The target is cell division protein ZapA from Bacteroidota: MATTYQEEGKNLKINVFIADEKYAILIPRNEHQSDEEEIIRRSAKRVNDAIRELESVQKGITRVNSLAMVALQLAVNLSKLSAAHQSRENDIEKSLRELEAELGEEVKRINEYISKE

The starting antibody Fv, numbered sequentially along each chain, is: VH: DVQLQESGPSLVKPSQTLSLTCSVTGDPESVYVLSWIRKFPGNRLEYMGYVFLDLFANYNPSLKSRISITRDTSKNQYYLDLNSVTTEDTATYYCANGSGSYWGQGTLVTVSA VL: DIVLTQSPATLSVTPGNSVSLSCRASQSVNSDLHWYQQKSHESPRLLIKAASTRLSGIPSRFSGSGSGTDFTLSINSVETEDFGMYFCQQDNQFPATFGGGTKLEIK

Predicted starting complex, target first:
Amino acid sequence: MATTYQEEGKNLKINVFIADEKYAILIPRNEHQSDEEEIIRRSAKRVNDAIRELESVQKGITRVNSLAMVALQLAVNLSKLSAAHQSRENDIEKSLRELEAELGEEVKRINEYISKE
Amino acid sequence: DVQLQESGPSLVKPSQTLSLTCSVTGDPESVYVLSWIRKFPGNRLEYMGYVFLDLFANYNPSLKSRISITRDTSKNQYYLDLNSVTTEDTATYYCANGSGSYWGQGTLVTVSA
Amino acid sequence: DIVLTQSPATLSVTPGNSVSLSCRASQSVNSDLHWYQQKSHESPRLLIKAASTRLSGIPSRFSGSGSGTDFTLSINSVETEDFGMYFCQQDNQFPATFGGGTKLEIK
């Protein structure tokens, strides 16, 4: 009788488990619905796996503290990813400026040839 | 699936630092805790400690300040450094994930003059 | 540190017979007791976690029981591939500790 999906107006309701608790998540009804559900479920699994591994080596840790440590690591990963992305964007921009300059010199040489004729 | 592989020297002289690497392949993003365990001659196992990703490590008090467990975030590699070794540190060294469901094959390190 | 005492040190058995391996903790570890198998020239293999939970891929002839200080690994109808070393491990209190092992060998 329980269903994974319920009608919530313009949204669908899915249930996921995080740290042994059930949460109802609303996702938009659109062409990306199945991709969003997969991302949410995969993300919940990642959180649960991290909690399980940490609690397996530090048994005295509370669930609240294990969640805090997992959240902190995810935030650190996001910060590092954002920094790496920005650095990559800067490198691409520099390379494009260098290419633009090289092409400009080539155009200049071609224009000089054409003007002699 | 996760594959773990220890690497490093097989012979270390007393008073030197033993340094080992654990390389993670297959699904390295599924490893959140990396532990080091050693097996002495005579089949005695000792849990040395672990590191939780990039945040903190916890060490067996028996190793005091001689041990360091670290991670290189860019290479999917974890490191064990054990300072001031003696012949009593001769053992097979293993890396394993936090739950113990994946283990490396182990590497024998002999400490002798 | 919590001391785990495994008995017997060596257990000789004819294939087809059933055996029980004992692990006793110096203080309660609740159900935070795990069983590993290690064959010659191999790494440890986790069989049972949390006293009684068999890992995926482990044959049903392996079972674990107990809580607190007294734990048992049972192997029903031992097969030739089961011979080797068996270790218990606790992680109730850091640092995790291991028992001295039981060698299961052919009689």

All structures and binding changes described here are computed rather than measured.

## Heavy-chain D54R + light-chain N92D

Heavy-chain Asp54 hydrogen-bonds to target Gln73, while light-chain Asn92 only grazes target Lys59. Replacing both is predicted to impair binding, so the starting design is retained. The variant cannot be placed reliably on the target. Disrupting the bonds to Gln73 may contribute, but the two charge changes cannot be separated.

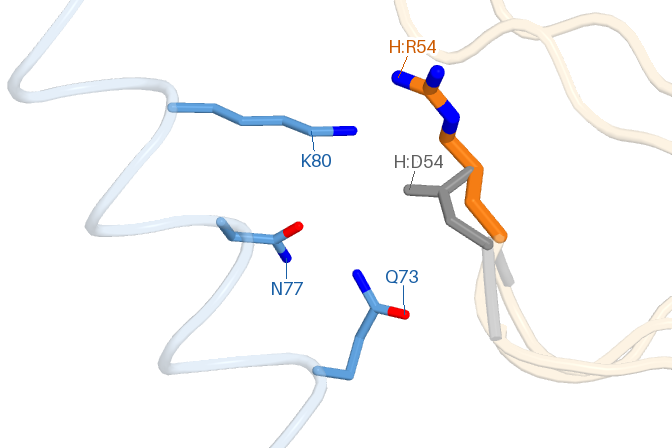
Heavy-chain D54R, with the old side chain in gray, the new one in orange, and target Gln73, Asn77 and Lys80 in blue. Throughout, dashed lines are the polar contacts of just the one model drawn; some don't hold up in repeat predictions, and the text doesn't count them.

## Heavy-chain N58W + light-chain N92S

Heavy-chain Asn58 and light-chain Asn92 make marginal contact with target Gln58 and Lys59, respectively. The paired replacement is predicted to be neutral and is not kept. The tryptophan rests against target Gln58 and Met69, while the serine remains peripheral. Hydrogen bonds to target Glu53 and Ser56 disappear elsewhere, perhaps offsetting the added packing.

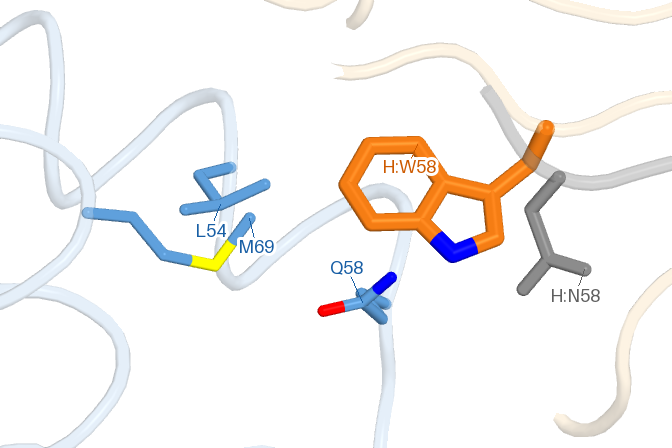
Heavy-chain N58W beside target Leu54, Gln58 and Met69.

## Heavy-chain L55M

Leu55, in CDR-H2, lies against target Leu72 and Gln73. With methionine, computed binding goes up, making this the best design so far. Met55 keeps both contacts, reaches target Val76 and adds a backbone hydrogen bond with Gln73. Its long, flexible side chain probably suits this helical surface, and neighbouring residues also gain contacts.

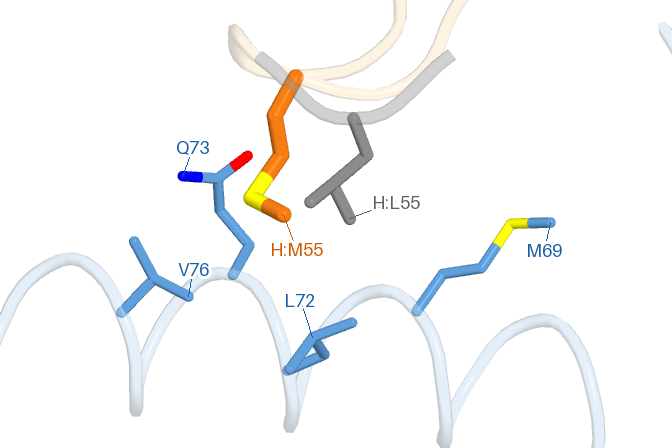
Heavy-chain L55M with target Met69, Leu72, Gln73 and Val76.

## Heavy-chain G98R

In CDR-H3, Gly98 forms a backbone hydrogen bond with target Glu53. The arginine variant is a poorer predicted binder than the best design so far and is dropped. Arg98 makes a salt bridge to Glu53, but CDR-H2 loses contacts with target Ala50, Leu54 and Gln58. Accommodating the large side chain may cost more than the charge pair returns.

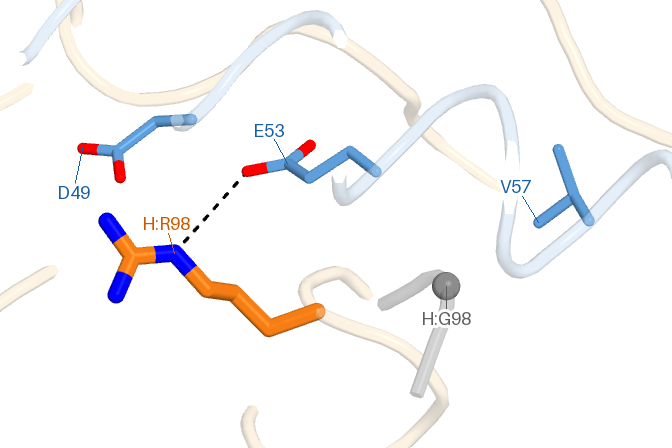
Heavy-chain G98R near target Asp49, Glu53 and Val57.

## Heavy-chain M55I

Heavy-chain Met55 spans target Leu72, Gln73 and Val76. Isoleucine is inferior by the score, so methionine stays. Ile55 touches target Met69, Leu72 and Gln73 but loses Val76 and the backbone hydrogen bond. As with leucine, a shorter, branched side chain seems to fit less well, suggesting that shape matters alongside hydrophobicity.

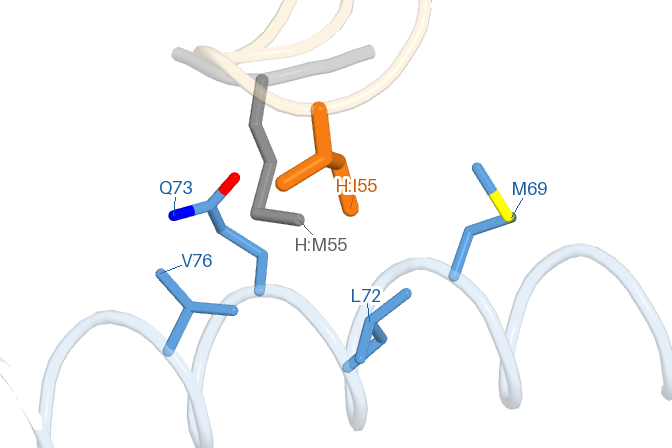
Heavy-chain M55I against target Met69, Leu72, Gln73 and Val76.

## Heavy-chain F52S + light-chain D32Q

Heavy-chain Phe52 sits among target Ala50, Leu54, Met69 and Val70, and light-chain Asp32 contacts target Lys59. Computed binding falls sharply when both are replaced, and the pair is discarded. No dependable bound structure emerges. Removing the ring from a hydrophobic patch is a plausible cause, although this variant does not isolate it.

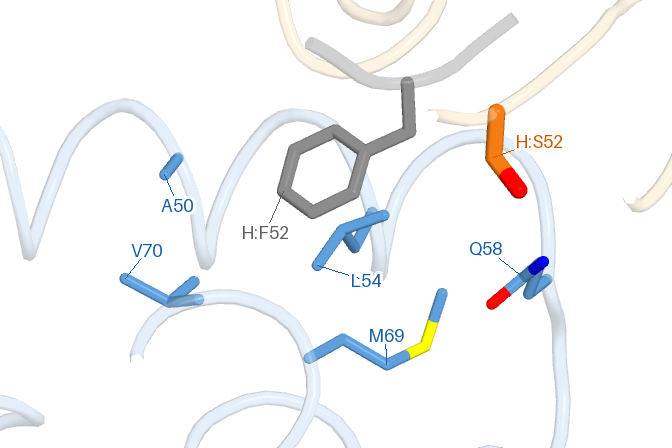
Heavy-chain F52S among target Ala50, Leu54, Met69 and Val70.

## Heavy-chain F52H

Here Phe52, with the same nonpolar contacts, is replaced alone. Histidine is predicted to be strongly deleterious and is not adopted. Its placement is uncertain, but the result suggests that a smaller, polar ring cannot supply the hydrophobic surface this patch favors.

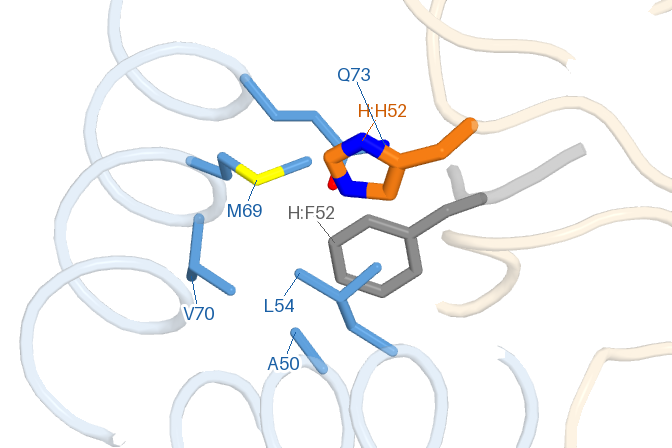
Heavy-chain F52H with target Ala50, Leu54, Met69 and Val70.

## Heavy-chain N58F

In the best design so far, heavy-chain Asn58 hydrogen-bonds to target Gln58. Phenylalanine is predicted to improve binding and is carried forward with L55M. The ring gives up that bond and packs against target Met69, probably extending the hydrophobic contact of CDR-H2. Tryptophan also reaches Met69, without a net gain, but its different background and accompanying replacement prevent a clean comparison.

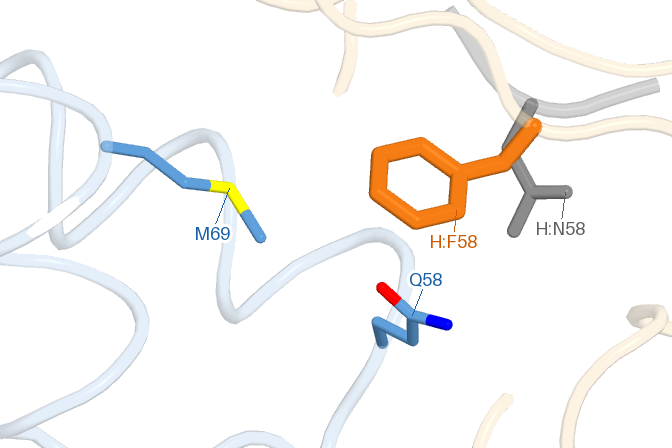
Heavy-chain N58F beside target Gln58 and Met69.

## Heavy-chain F56L

Phe56 of CDR-H2 covers target Met69 and Leu72. The leucine variant is a far poorer predicted binder and is set aside. Its binding geometry is unresolved, so new contacts offer no explanation. Since leucine is also nonpolar, the size or flatness of the ring may be what matters.

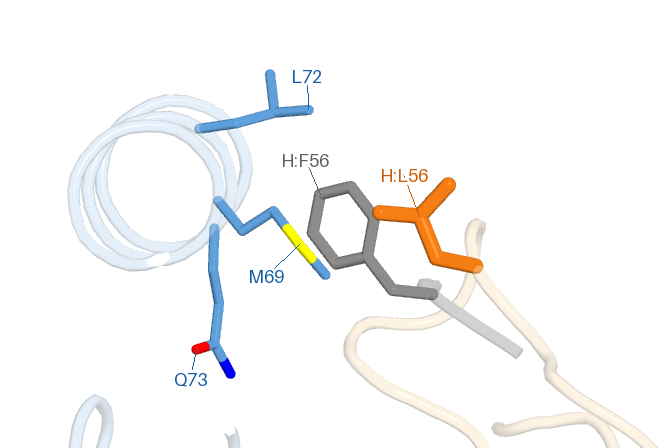
Heavy-chain F56L near target Met69, Leu72 and Gln73.

## Heavy-chain Y50L

Heavy-chain Tyr50 contacts target Leu54 and Val57 and hydrogen-bonds to target Gln58. Leucine leaves computed binding about the same, and tyrosine is retained. Leu50 only brushes Val57 and Gln58. However, heavy-chain Phe58 now meets target Gln58, and light-chain Asp32 forms a salt bridge with target Lys59, which may compensate.

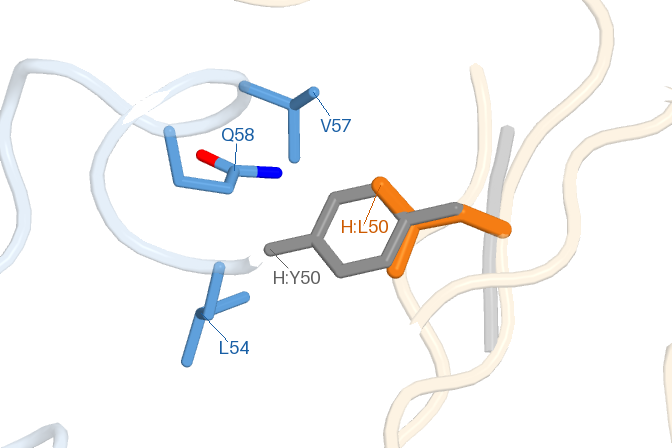
Heavy-chain Y50L with target Leu54, Val57 and Gln58.

## Heavy-chain D54E + light-chain D91S

Heavy-chain Asp54 packs against and hydrogen-bonds to target Gln73, while light-chain Asp91, in CDR-L3, forms a salt bridge with target Lys59. The double variant is superior by the score and becomes the best design so far. Glu54 retains only the backbone hydrogen bond with Gln73. Ser91 exchanges the salt bridge for packing against target Val57 and a hydrogen bond between its backbone and that of Lys59. The smaller residue may let the target loop settle closer, but neither replacement can be credited alone.

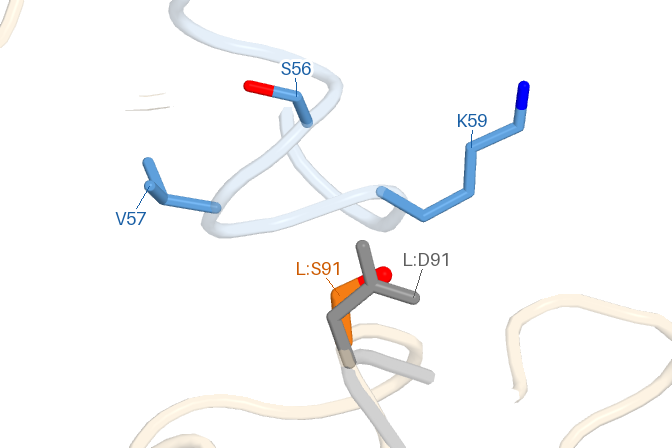
Light-chain D91S beside target Ser56, Val57 and Lys59.

## Heavy-chain Y32F

Tyr32 of CDR-H1 lies along target Asp49, Ala50 and Glu53, with a backbone hydrogen bond to the last. Removing its hydroxyl is predicted to be neutral, and the replacement is not kept. Phe32 preserves these contacts and also touches target Arg46, suggesting that the ring and backbone do most of the work.

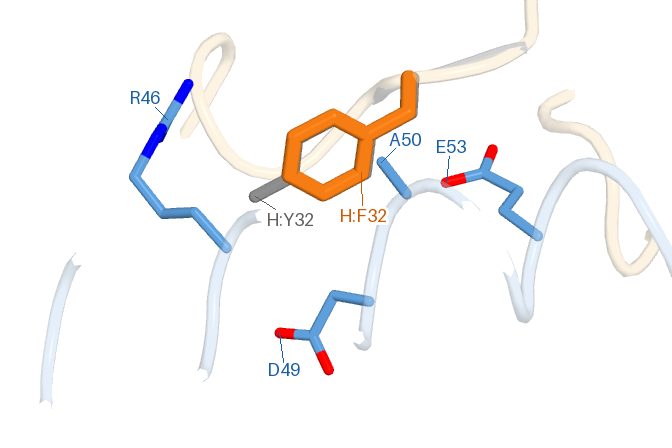
Heavy-chain Y32F along target Arg46, Asp49, Ala50 and Glu53.

## Heavy-chain F52R + L53S

Heavy-chain Phe52 occupies the hydrophobic patch around target Leu54 and Met69, and its neighbour Leu53 contacts target Val70 and Gln73. Together the replacements are predicted to impair binding severely, and both are rejected. The modelled complex is too uncertain to assign contacts. The result fits the apparent intolerance of polar residues at heavy-chain position 52, though the contribution of L53S is unknown.

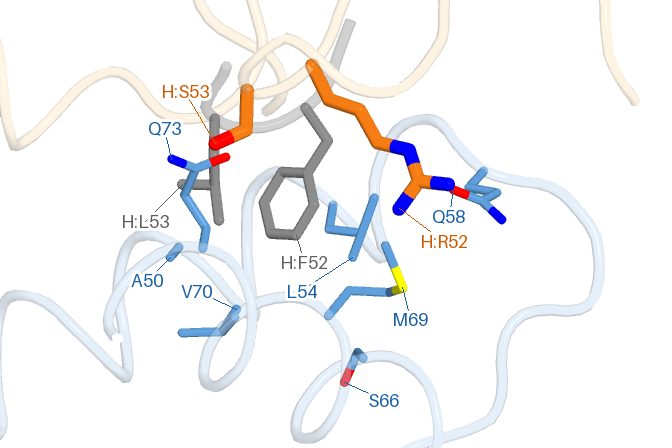
Heavy-chain F52R + L53S among target Ala50, Leu54, Met69, Val70 and Gln73.

## Heavy-chain F56Q

Glutamine replaces the heavy-chain Phe56 ring that rests on target Met69 and Leu72. Computed binding drops steeply, so phenylalanine remains. Gln56 finds no stable partner, and neighbouring residues lose their packing against target Val70 and Val76. Taken with the leucine variant, this suggests that the aromatic ring helps seat the whole loop.

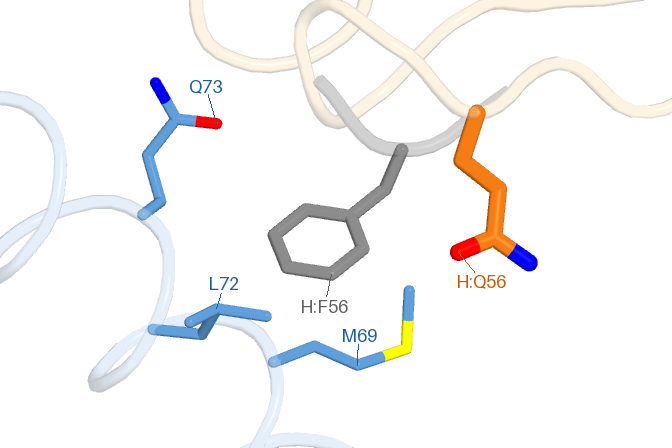
Heavy-chain F56Q near target Met69, Leu72 and Gln73.

## Heavy-chain Y50S

Serine replaces heavy-chain Tyr50, which engages target Leu54, Val57 and Gln58. This variant is inferior by the score and is not carried forward. Ser50 scarcely reaches Val57, and light-chain Ser91 also loses its packing there. Because leucine is tolerated, the penalty more likely reflects lost nonpolar bulk than the missing hydrogen bond.

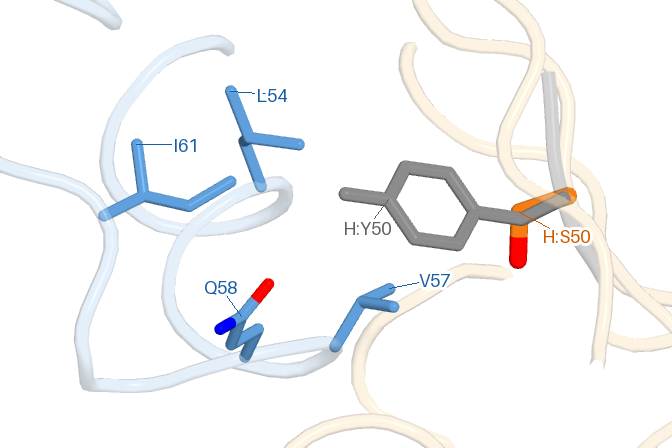
Heavy-chain Y50S with target Leu54, Val57, Gln58 and Ile61.

## The final design and the target's preferences

The best design overall carries heavy-chain D54E + L55M + N58F and light-chain D91S, and is a far better predicted binder than the starting antibody.

Its sequence is: VH: DVQLQESGPSLVKPSQTLSLTCSVTGDPESVYVLSWIRKFPGNRLEYMGYVFLEMFAFYNPSLKSRISITRDTSKNQYYLDLNSVTTEDTATYYCANGSGSYWGQGTLVTVSA VL: DIVLTQSPATLSVTPGNSVSLSCRASQSVNSDLHWYQQKSHESPRLLIKAASTRLSGIPSRFSGSGSGTDFTLSINSVETEDFGMYFCQQSNQFPATFGGGTKLEIK

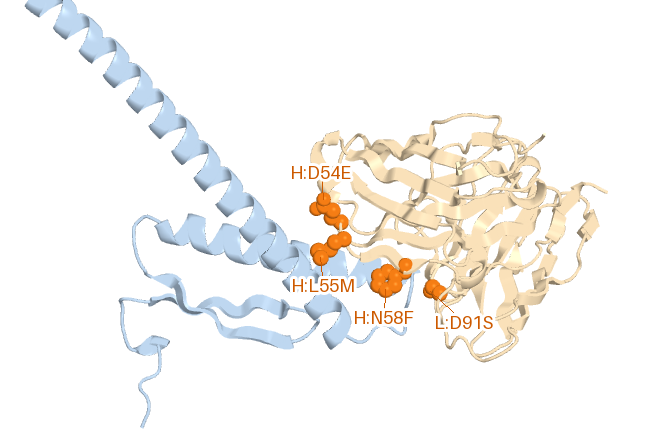
The final complex, with the target in pale blue, the binder in pale orange and side chains that differ from the start as orange spheres.

The predictions favor a binder whose CDR-H2 covers the hydrophobic helical surface formed by target Ala50, Leu54, Met69, Val70, Leu72 and Val76. On the heavy chain, this means phenylalanine at the especially sensitive positions 52 and 56, flexible methionine at 55, phenylalanine at 58, and a bulky residue such as tyrosine or leucine at 50. Either tyrosine or phenylalanine serves at heavy-chain position 32. Around this core, heavy-chain Glu54 and light-chain Ser91 are favored as a pair, making backbone hydrogen bonds with target Gln73 and Lys59.

The heavy-chain choices to avoid are polar residues at 52, loss of the ring at 56, isoleucine at 55, serine at 50 and arginine at 98. On this surface, the predictions favor preserving well-fitted nonpolar packing over adding a salt bridge at its expense.